Client: What chemical problem does this site pose for a nanobody?

Consultant: The target is an archaeal polymerase beta nucleotidyltransferase domain-containing protein. The site mixes aromatic and aliphatic helix surfaces with charged side chains and exposed backbone, so a binder must cover greasy patches without leaving polar groups unpaired. Every structure and binding verdict here comes from computation, with no experimental measurement behind it.

Client: Here is the target: MAEPEYIIDEAVKGIMALPGSEGVEFIYLYGSVSSGKSHAGSDIDLCIYYSGTDQEAYKFLLSAMSTVDINILDIKLFRQLPLYIRIDVLKGRLLYARYGPKVYEIAYDTLKEYDEFEPRFFDYIGKEAIR

And the starting nanobody: QVQLQESGGGSVQAGGSLRLSCVASGSIFEYLIMDWYRQAPGKQRELVAGILPDGSTKYGDFVKGRFTISRDNAKNTVYLQMDSLKPEDTAVYYCAALDLGPFGGLSRYWGHGTQVTVSS

This is the structural model for those sequences.
């Protein structure tokens, strides 16, 4: 079986070759494969931040899904994910960025939204992350 | 692991000024988003100001132009210049760092806080 890195690299190349790929701001690898905790039967989870309307993003997602083996690899749109999952995506590995400063802005805004929604979590994490 | 050390807190009369400093170590400072937060007794911690790696800044609504965040990458230091201080600004001020890195990851680190007291 091909190494996960090869499968990931080919998927990113395929996605970025599609019409409309200029709308991709970033692609993240997240979940168990990103953390190195994958096991046999684990999906490779990719997340795309796509600019434009929700309809344009959905159309691009369908095209991207058609270029990958859906038995192995799943693709999600960042803007359609629940907030706590968006935070989990950002803890993953950045595979592609159109413009680096945009990624920082998206991450910062997402975290600030999360802090307003879950202030108790904010307190716990802050006190444990002094190292 | 990022370690943060704040300084510059203290007591000042209303209308006065203070400059807070926070020195970071343990990561590549240029890739850190640096924030100042504050927490008054009985209140939730709130964002005061943030500065991203490209130098762009964000401020809490209550700041209203009175505070300025800046960074000096050569000294691994973020600053908060606080002018026109009000008694309502009395709080513990915390430095925070958000490490996103050029290859991903998301970690947030906190300093121990520095007390700012503004008397009327």
């Amino acid at each position: 079986m091909a190494e996960p890195e090869y499968i990931i690299d080919e998927a990113v190349k395929g996605i970025m070759a599609l019409p409309g790929s200029e709308g991709v701001e970033f692609i993240y690898l997240y979940g168990s494969v990103s953390s190195g905790k994958s096991h046999a039967g684990s999906d490779i989870d990719l997340c795309i931040y796509y600019s434009g309307t929700d309809q344009e993003a959905y159309k691009f997602l369908l095209s991207a899904m058609s270029t990958v083996d859906i038995n192995i690899l799943d693709i999600k749109l960042f803007r359609q994910l629940p907030l706590y999952i968006r935070i989990d995506v950002l803890k993953g590995r950045l595979l592609y960025a159109r413009y680096g400063p945009k990624v920082y802005e998206i991450a910062y805004d997402t975290l600030k939204e999360y802090d307003e929604f879950e202030p108790r979590f904010f307190d716990y994490i802050g006190k444990e992350a002094i190292r | 692991q990022v370690q943060l050390q704040e300084s510059g807190g203290g007591s000042v009369q209303a209308g006065g000024s203070l400059r807070l400093s926070c020195v970071a170590s343990g990561s590549i400072f240029e890739y850190l988003i640096m924030d100042w937060y504050r927490q008054a007794p009985g209140k939730q911690r709130e964002l005061v100001a943030g500065i991203l790696p490209d130098g762009s800044t964000k401020y809490g609504d209550f700041v209203k132009g009175r505070f300025t965040i800046s960074r000096d990458n050569a000294k691994n230091t973020v600053y908060l210049q606080m002018d026109s201080l009000k008694p309502e600004d009395t709080a513990v001020y915390y430095c925070a760092a958000l490490d996103l890195g050029p290859f991903g990851g998301l970690s947030r680190y906190w300093g121990h806080g520095t007390q700012v007291t503004v008397s009327s």

Numbering runs sequentially along each chain, without an antibody scheme. Each variant is compared with the parent sequence, the best design so far. What does I33→F in CDR1 do?

Consultant: Computed binding goes down sharply. The binder's I33 rests against target Y104 and Y108, whereas the phenylalanine variant has no reliable pose. The ring may fit poorly against those tyrosines.

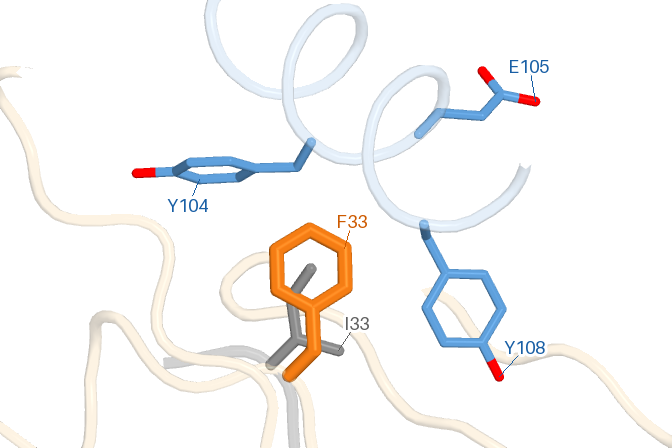
I33→F near target Y104, E105 and Y108, with the old side chain gray, the new one orange and target residues blue. Here and below, any dashes link polar atoms that lie close in one sampled model; the discussion ignores those that don't recur across predictions.

Client: And I33→L with D54→S?

Consultant: This is expected to be a much weaker binder. In the parent sequence, I33 meets the target's tyrosines and CDR2's D54 touches target P101. The variant cannot be placed with confidence. Isoleucine's particular shape may matter, but the swaps cannot be separated.

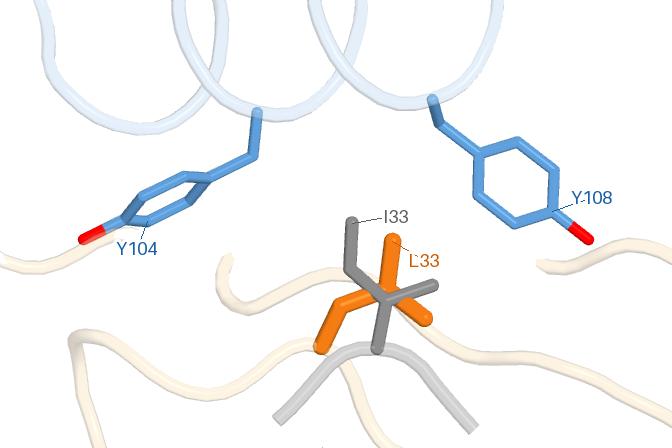
I33→L beside target Y104 and Y108.

Client: What about L52→I in CDR2 with G105→N in CDR3?

Consultant: Computed binding drops steeply. Binder L52 lies against target Y104, E105 and Y108, while G105 makes a backbone hydrogen bond to target G92. No dependable pose remains. Altered branching or lost glycine flexibility could be responsible.

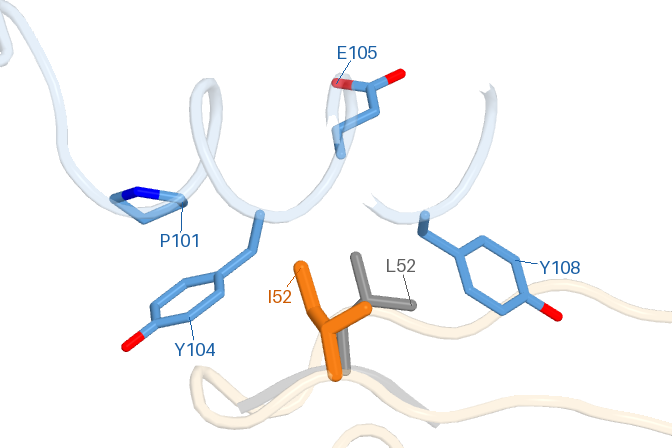
L52→I with target P101, Y104, E105 and Y108.

Client: How does L100→V in CDR3 fare?

Consultant: Computed binding goes up, and the swap enters the parent sequence. Leucine touches target V103, Y104 and A107; valine keeps Y104 and A107 but gives up V103. Since it gains with less contact, the shorter side chain perhaps sits more comfortably against this helix.

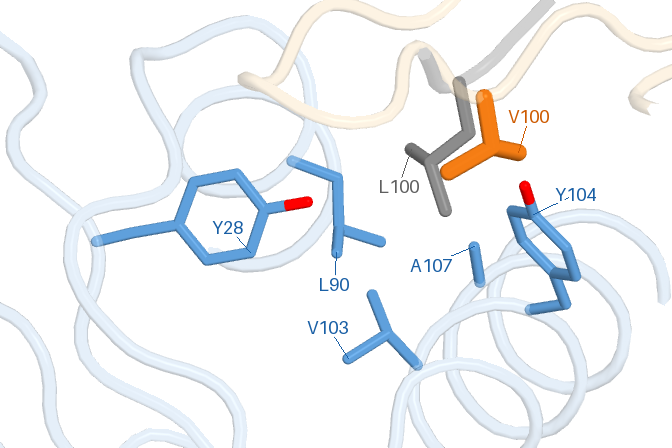
L100→V among target Y28, L90, V103, Y104 and A107.

Client: Suppose CDR3 takes L98→A and G104→E.

Consultant: Expect a far weaker binder. Binder L98 covers target Y108 and L111, and G104 skims target Y28, G92, R93 and L94. The variant's placement is uncertain. Alanine offers less hydrophobic surface and glutamate adds bulk and charge, so either could hurt.

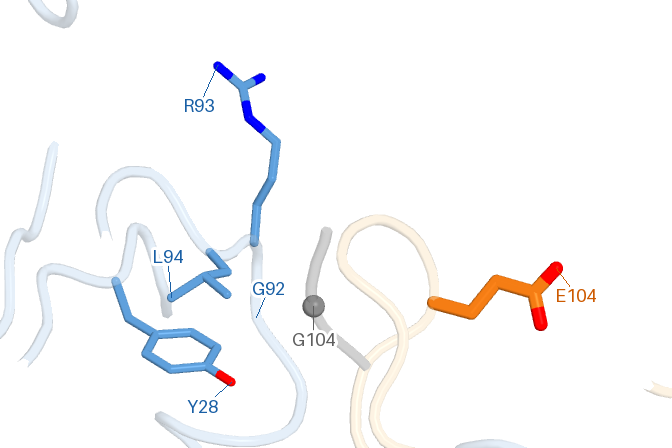
G104→E near target Y28, G92, R93 and L94, with the variant laid onto the earlier pose.

Client: And G104→E with V100→L?

Consultant: Computed binding goes down. Leucine touches target Y104 and A107, as valine does. The glutamate forms a salt bridge with target R131, and binder L106 gains a backbone bond to target L90, but CDR3's backbone bonds to target L94 and G92 vanish. Undoing the valine probably explains some of the decline. A pose survives with this glutamate, hinting that L98→A contributes to the previous loss.

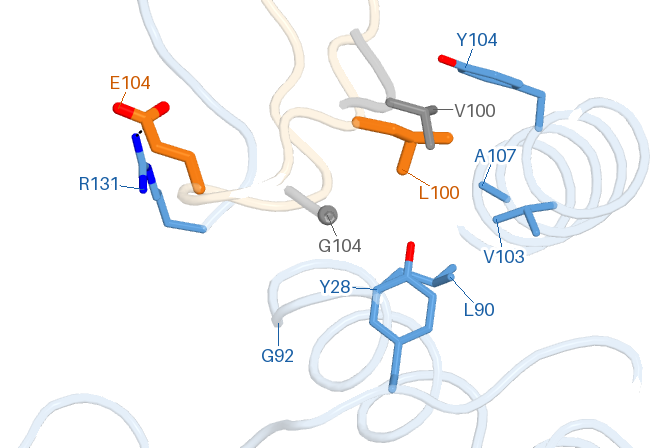
V100→L and G104→E, with target residues including G92, Y104, A107 and R131.

Client: What happens with Y31→V in CDR1?

Consultant: Computed binding falls a long way. The tyrosine only grazes target Y104, and valine has no consistent contact. The pose shifts: binder D35 and Y37 lose their polar links to target K112, and binder F103 loses its backbone bond to target L94. Local contacts don't explain so large an effect.

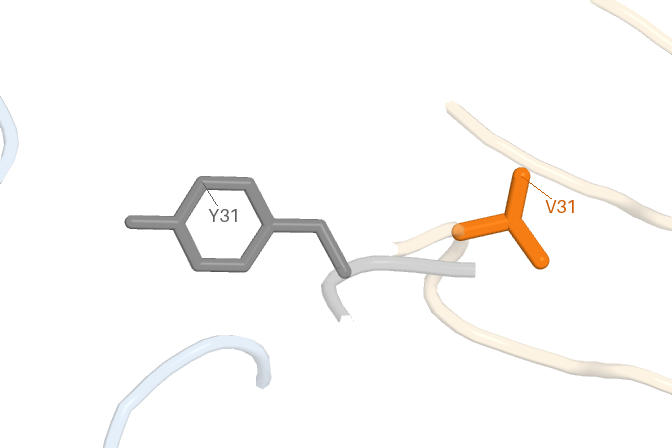
Y31→V, with the old binder laid onto the new pose and no target residue close enough to draw.

Client: How about Y31→A with G50→D in CDR2?

Consultant: It is expected to be a much weaker binder. Binder Y31 and G50 make only glancing contact with target Y104 and Y108, respectively, yet the variant has no trustworthy pose. Aspartate may crowd the space beside Y108, though the alanine could also be responsible.

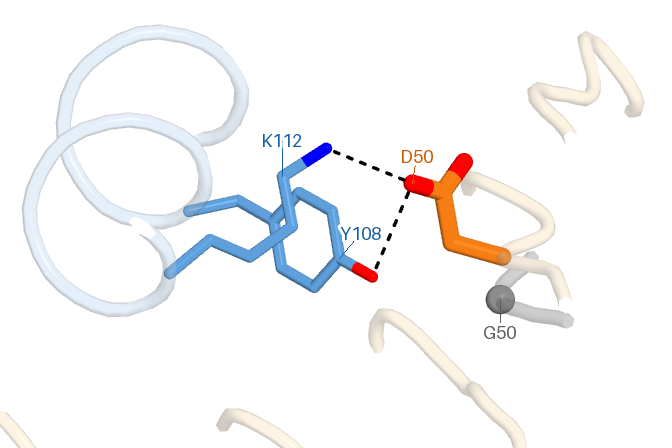
G50→D near target Y108 and K112.

Client: What of L98→I with F103→L, both in CDR3?

Consultant: This is expected to be a stronger binder, so both swaps join the parent sequence. Binder I98 still covers target Y108 and L111, and L103 keeps the backbone bond to target L94. Binder R108 loses a contact with target I125. These contacts don't explain the gain, and neither swap can claim it alone.

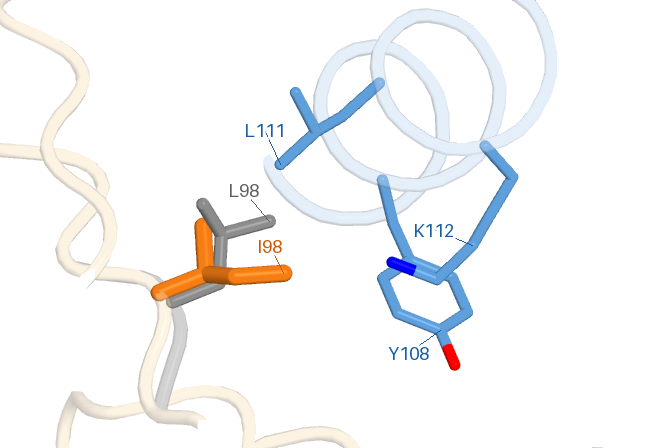
L98→I against target Y108, L111 and K112.

Client: And S107→P with R108→V, further along that loop?

Consultant: Computed binding goes down heavily. Binder S107 just brushes target E128, but R108 lies against target L111 and forms a salt bridge with D115, despite the like charge of target K112 nearby. No convincing pose emerges for the variant. Valine cannot make that bridge, and proline may also constrain the loop.

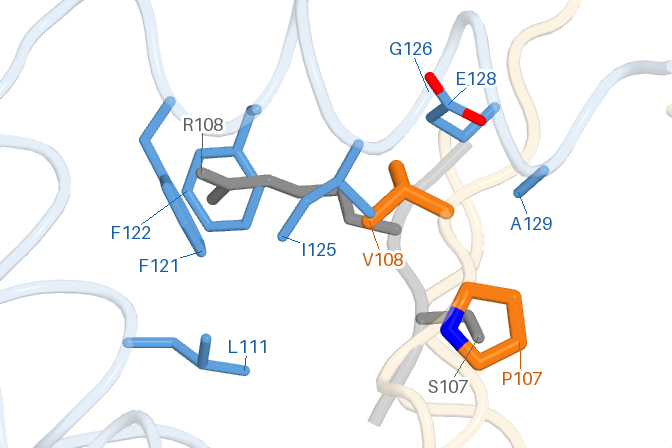
S107→P and R108→V, with target residues including L111, F122 and E128.

Client: Where do Y31→D and CDR3's P102→L lead?

Consultant: Computed binding rises, and the parent sequence takes both. Aspartate grazes target Y104, as tyrosine did. Proline only skims target L94, while leucine nestles against L94 and Y104 and makes a backbone hydrogen bond to L94. The pose shifts: binder L103 surrenders its bond to L94, G104 now bonds to target G92, and G105 switches from target L90 and G92 to K91. Leucine supplies a backbone NH that proline lacks, a plausible advantage, though its effect isn't isolated.

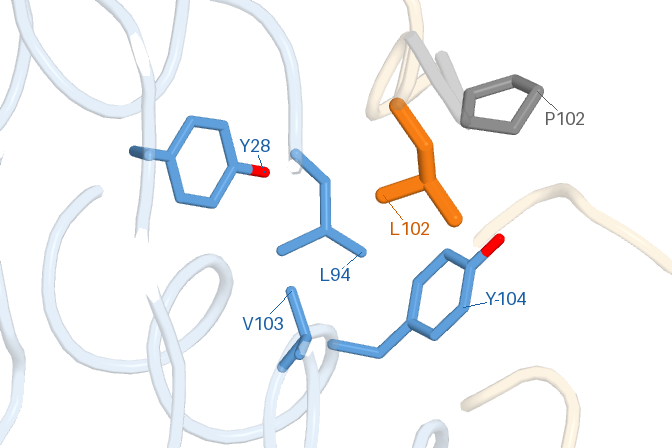
P102→L near target Y28, L94, V103 and Y104, with the old binder laid onto the new pose.

Client: What about G104→R with R108→I?

Consultant: A far weaker binder is expected. The parent sequence bonds G104 to the backbone of target G92 and pairs R108 with target D115; the variant cannot be positioned reliably. It removes that charge pair and adds bulk where the backbones meet, and either might be costly.

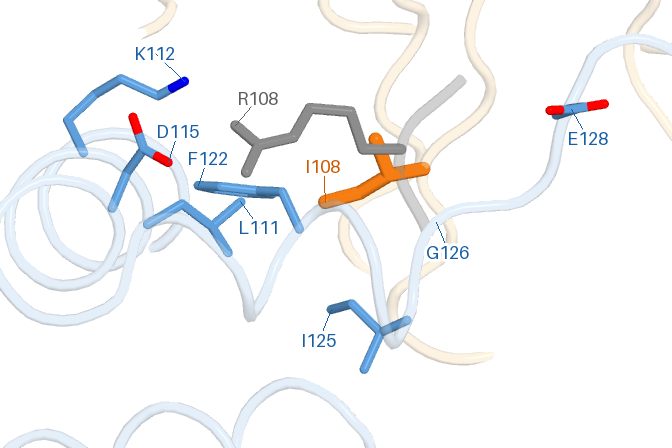
R108→I, with target residues including L111, K112 and D115.

Client: And R108→E alone?

Consultant: Computed binding plunges. Glutamate touches target F122, but replaces arginine's contact with L111 and salt bridge to D115 with a negative charge beside D115. Binder R45 and L47 also lose touch with target F122 and K112, respectively. Pairing with D115 apparently matters more than avoiding the positive charge of K112.

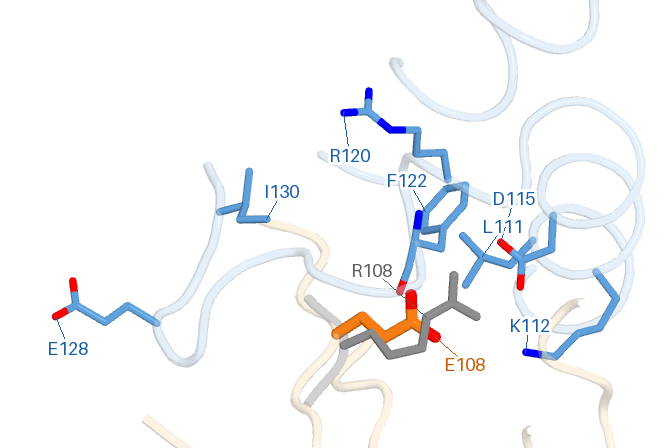
R108→E, with target residues including L111, K112, D115 and F122.

Client: How do L102→F and Y109→K in CDR3 do?

Consultant: The variant is expected to be a much weaker binder. Phenylalanine keeps leucine's contacts with target L94 and Y104 but loses the backbone bond to L94. Binder position 109 stays peripheral, brushing target A129 instead of K127. Binder G104's bond to target G92 also goes, although D31 and L106 gain hydrogen bonds. The ring may push the loop out of alignment, but lysine's share is unknown.

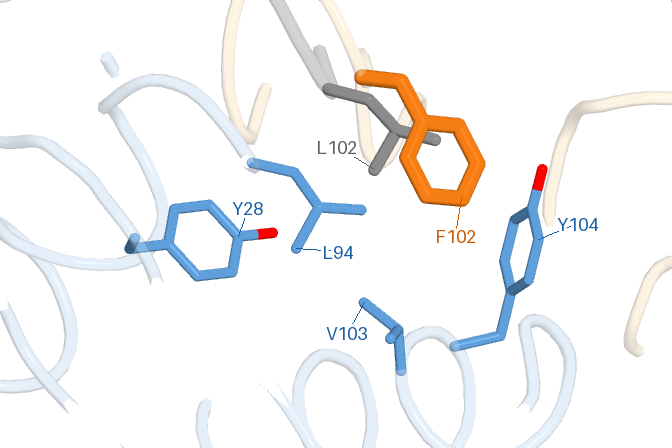
L102→F beside target Y28, L94, V103 and Y104.

Client: Consider G104→Y with L106→F.

Consultant: Computed binding goes down substantially. The new tyrosine finds no stable contact, forfeiting glycine's bond to target G92. Binder L106 fits among target I87, L90, K91 and I130; phenylalanine keeps L90 and K91 but trades the isoleucines for L111. Backbone bonds from binder L102 and G105 disappear too, suggesting that the loop cannot accommodate this combined bulk in place.

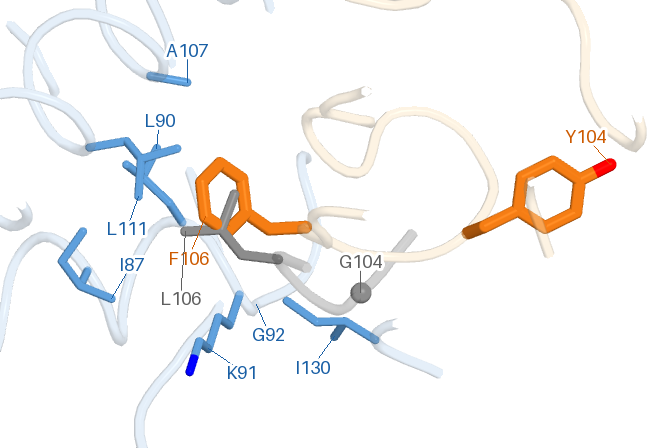
G104→Y and L106→F, with target residues including I87, L90, K91, G92 and I130.

Client: And L106→Y with R108→M?

Consultant: Expect a much weaker binder. Tyrosine touches target I87, K91 and L111, missing leucine's contacts with L90 and I130. Methionine holds no lasting contact, so the bridge to target D115 is gone. The pose moves, and the bond to target G92 passes from binder G104 to G105. Lost charge pairing and altered packing could both contribute.

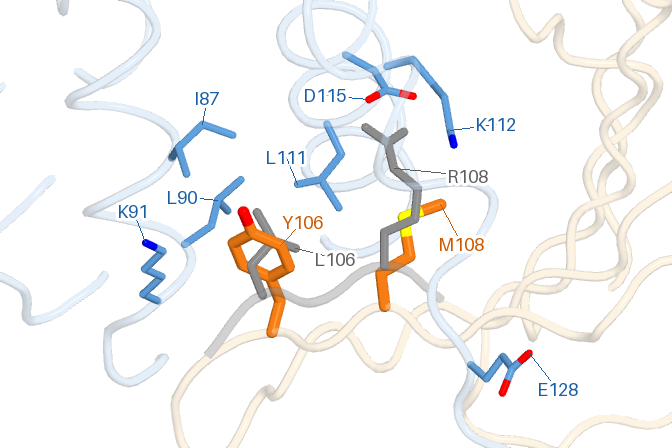
L106→Y and R108→M, with target residues including I87, K91, L111 and D115.

Client: What does CDR2's P53→Y do with G104→Y?

Consultant: Computed binding falls sharply. At binder position 53, tyrosine retains proline's contact with target Y104 and adds a hydrogen bond to the backbone of target P101. At position 104, tyrosine merely brushes target K91, losing the G92 bond. Binder I33 and L52 also slip off target Y104. The added bond seemingly cannot offset these losses, whichever swap drives them.

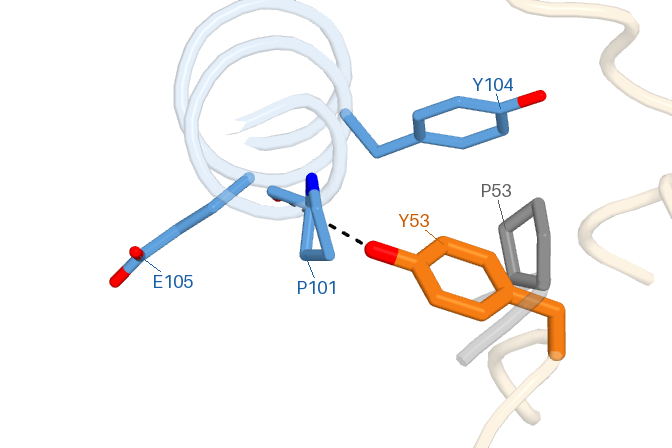
P53→Y near target P101, Y104 and E105.

Client: Which design comes out best overall?

Consultant: The one carrying Y31→D, L98→I, L100→V, P102→L and F103→L. It is expected to be a far stronger binder than the start, and its interface is predicted with confidence.

Its sequence is: QVQLQESGGGSVQAGGSLRLSCVASGSIFEDLIMDWYRQAPGKQRELVAGILPDGSTKYGDFVKGRFTISRDNAKNTVYLQMDSLKPEDTAVYYCAAIDVGLLGGLSRYWGHGTQVTVSS

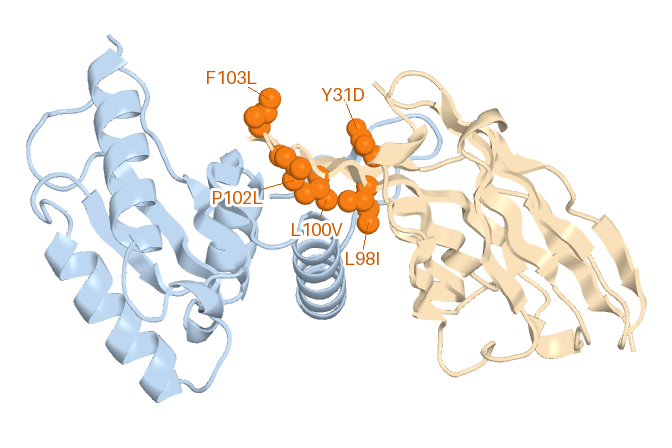
The whole final complex, with the target pale blue, the binder pale orange and side chains that differ from the start as orange spheres.

Client: So what does this target want from a binder?

Consultant: The predictions favor aliphatic side chains against the helix bearing target Y104, A107, Y108 and L111, supplied by binder I33, L52, I98 and V100. They favor a CDR3 whose backbone can bond to target L94, G92 and K91, through binder L102, G104 and G105, with L106 tucked among target I87, L90 and I130.

They also favor arginine at binder position 108, facing target D115. The best design keeps further polar links, from binder D35 to target Y108 and K112 and from binder Y37 to target K112 and D115, though neither position is varied.

The clearest swaps to avoid are phenylalanine at binder position 33, glutamate at 108 and valine at the seemingly peripheral 31, each a large predicted loss alone. Aromatic rings at 102 or 106 and replacements for the glycines at 104 and 105 also look unfavorable, although that evidence comes only from paired swaps.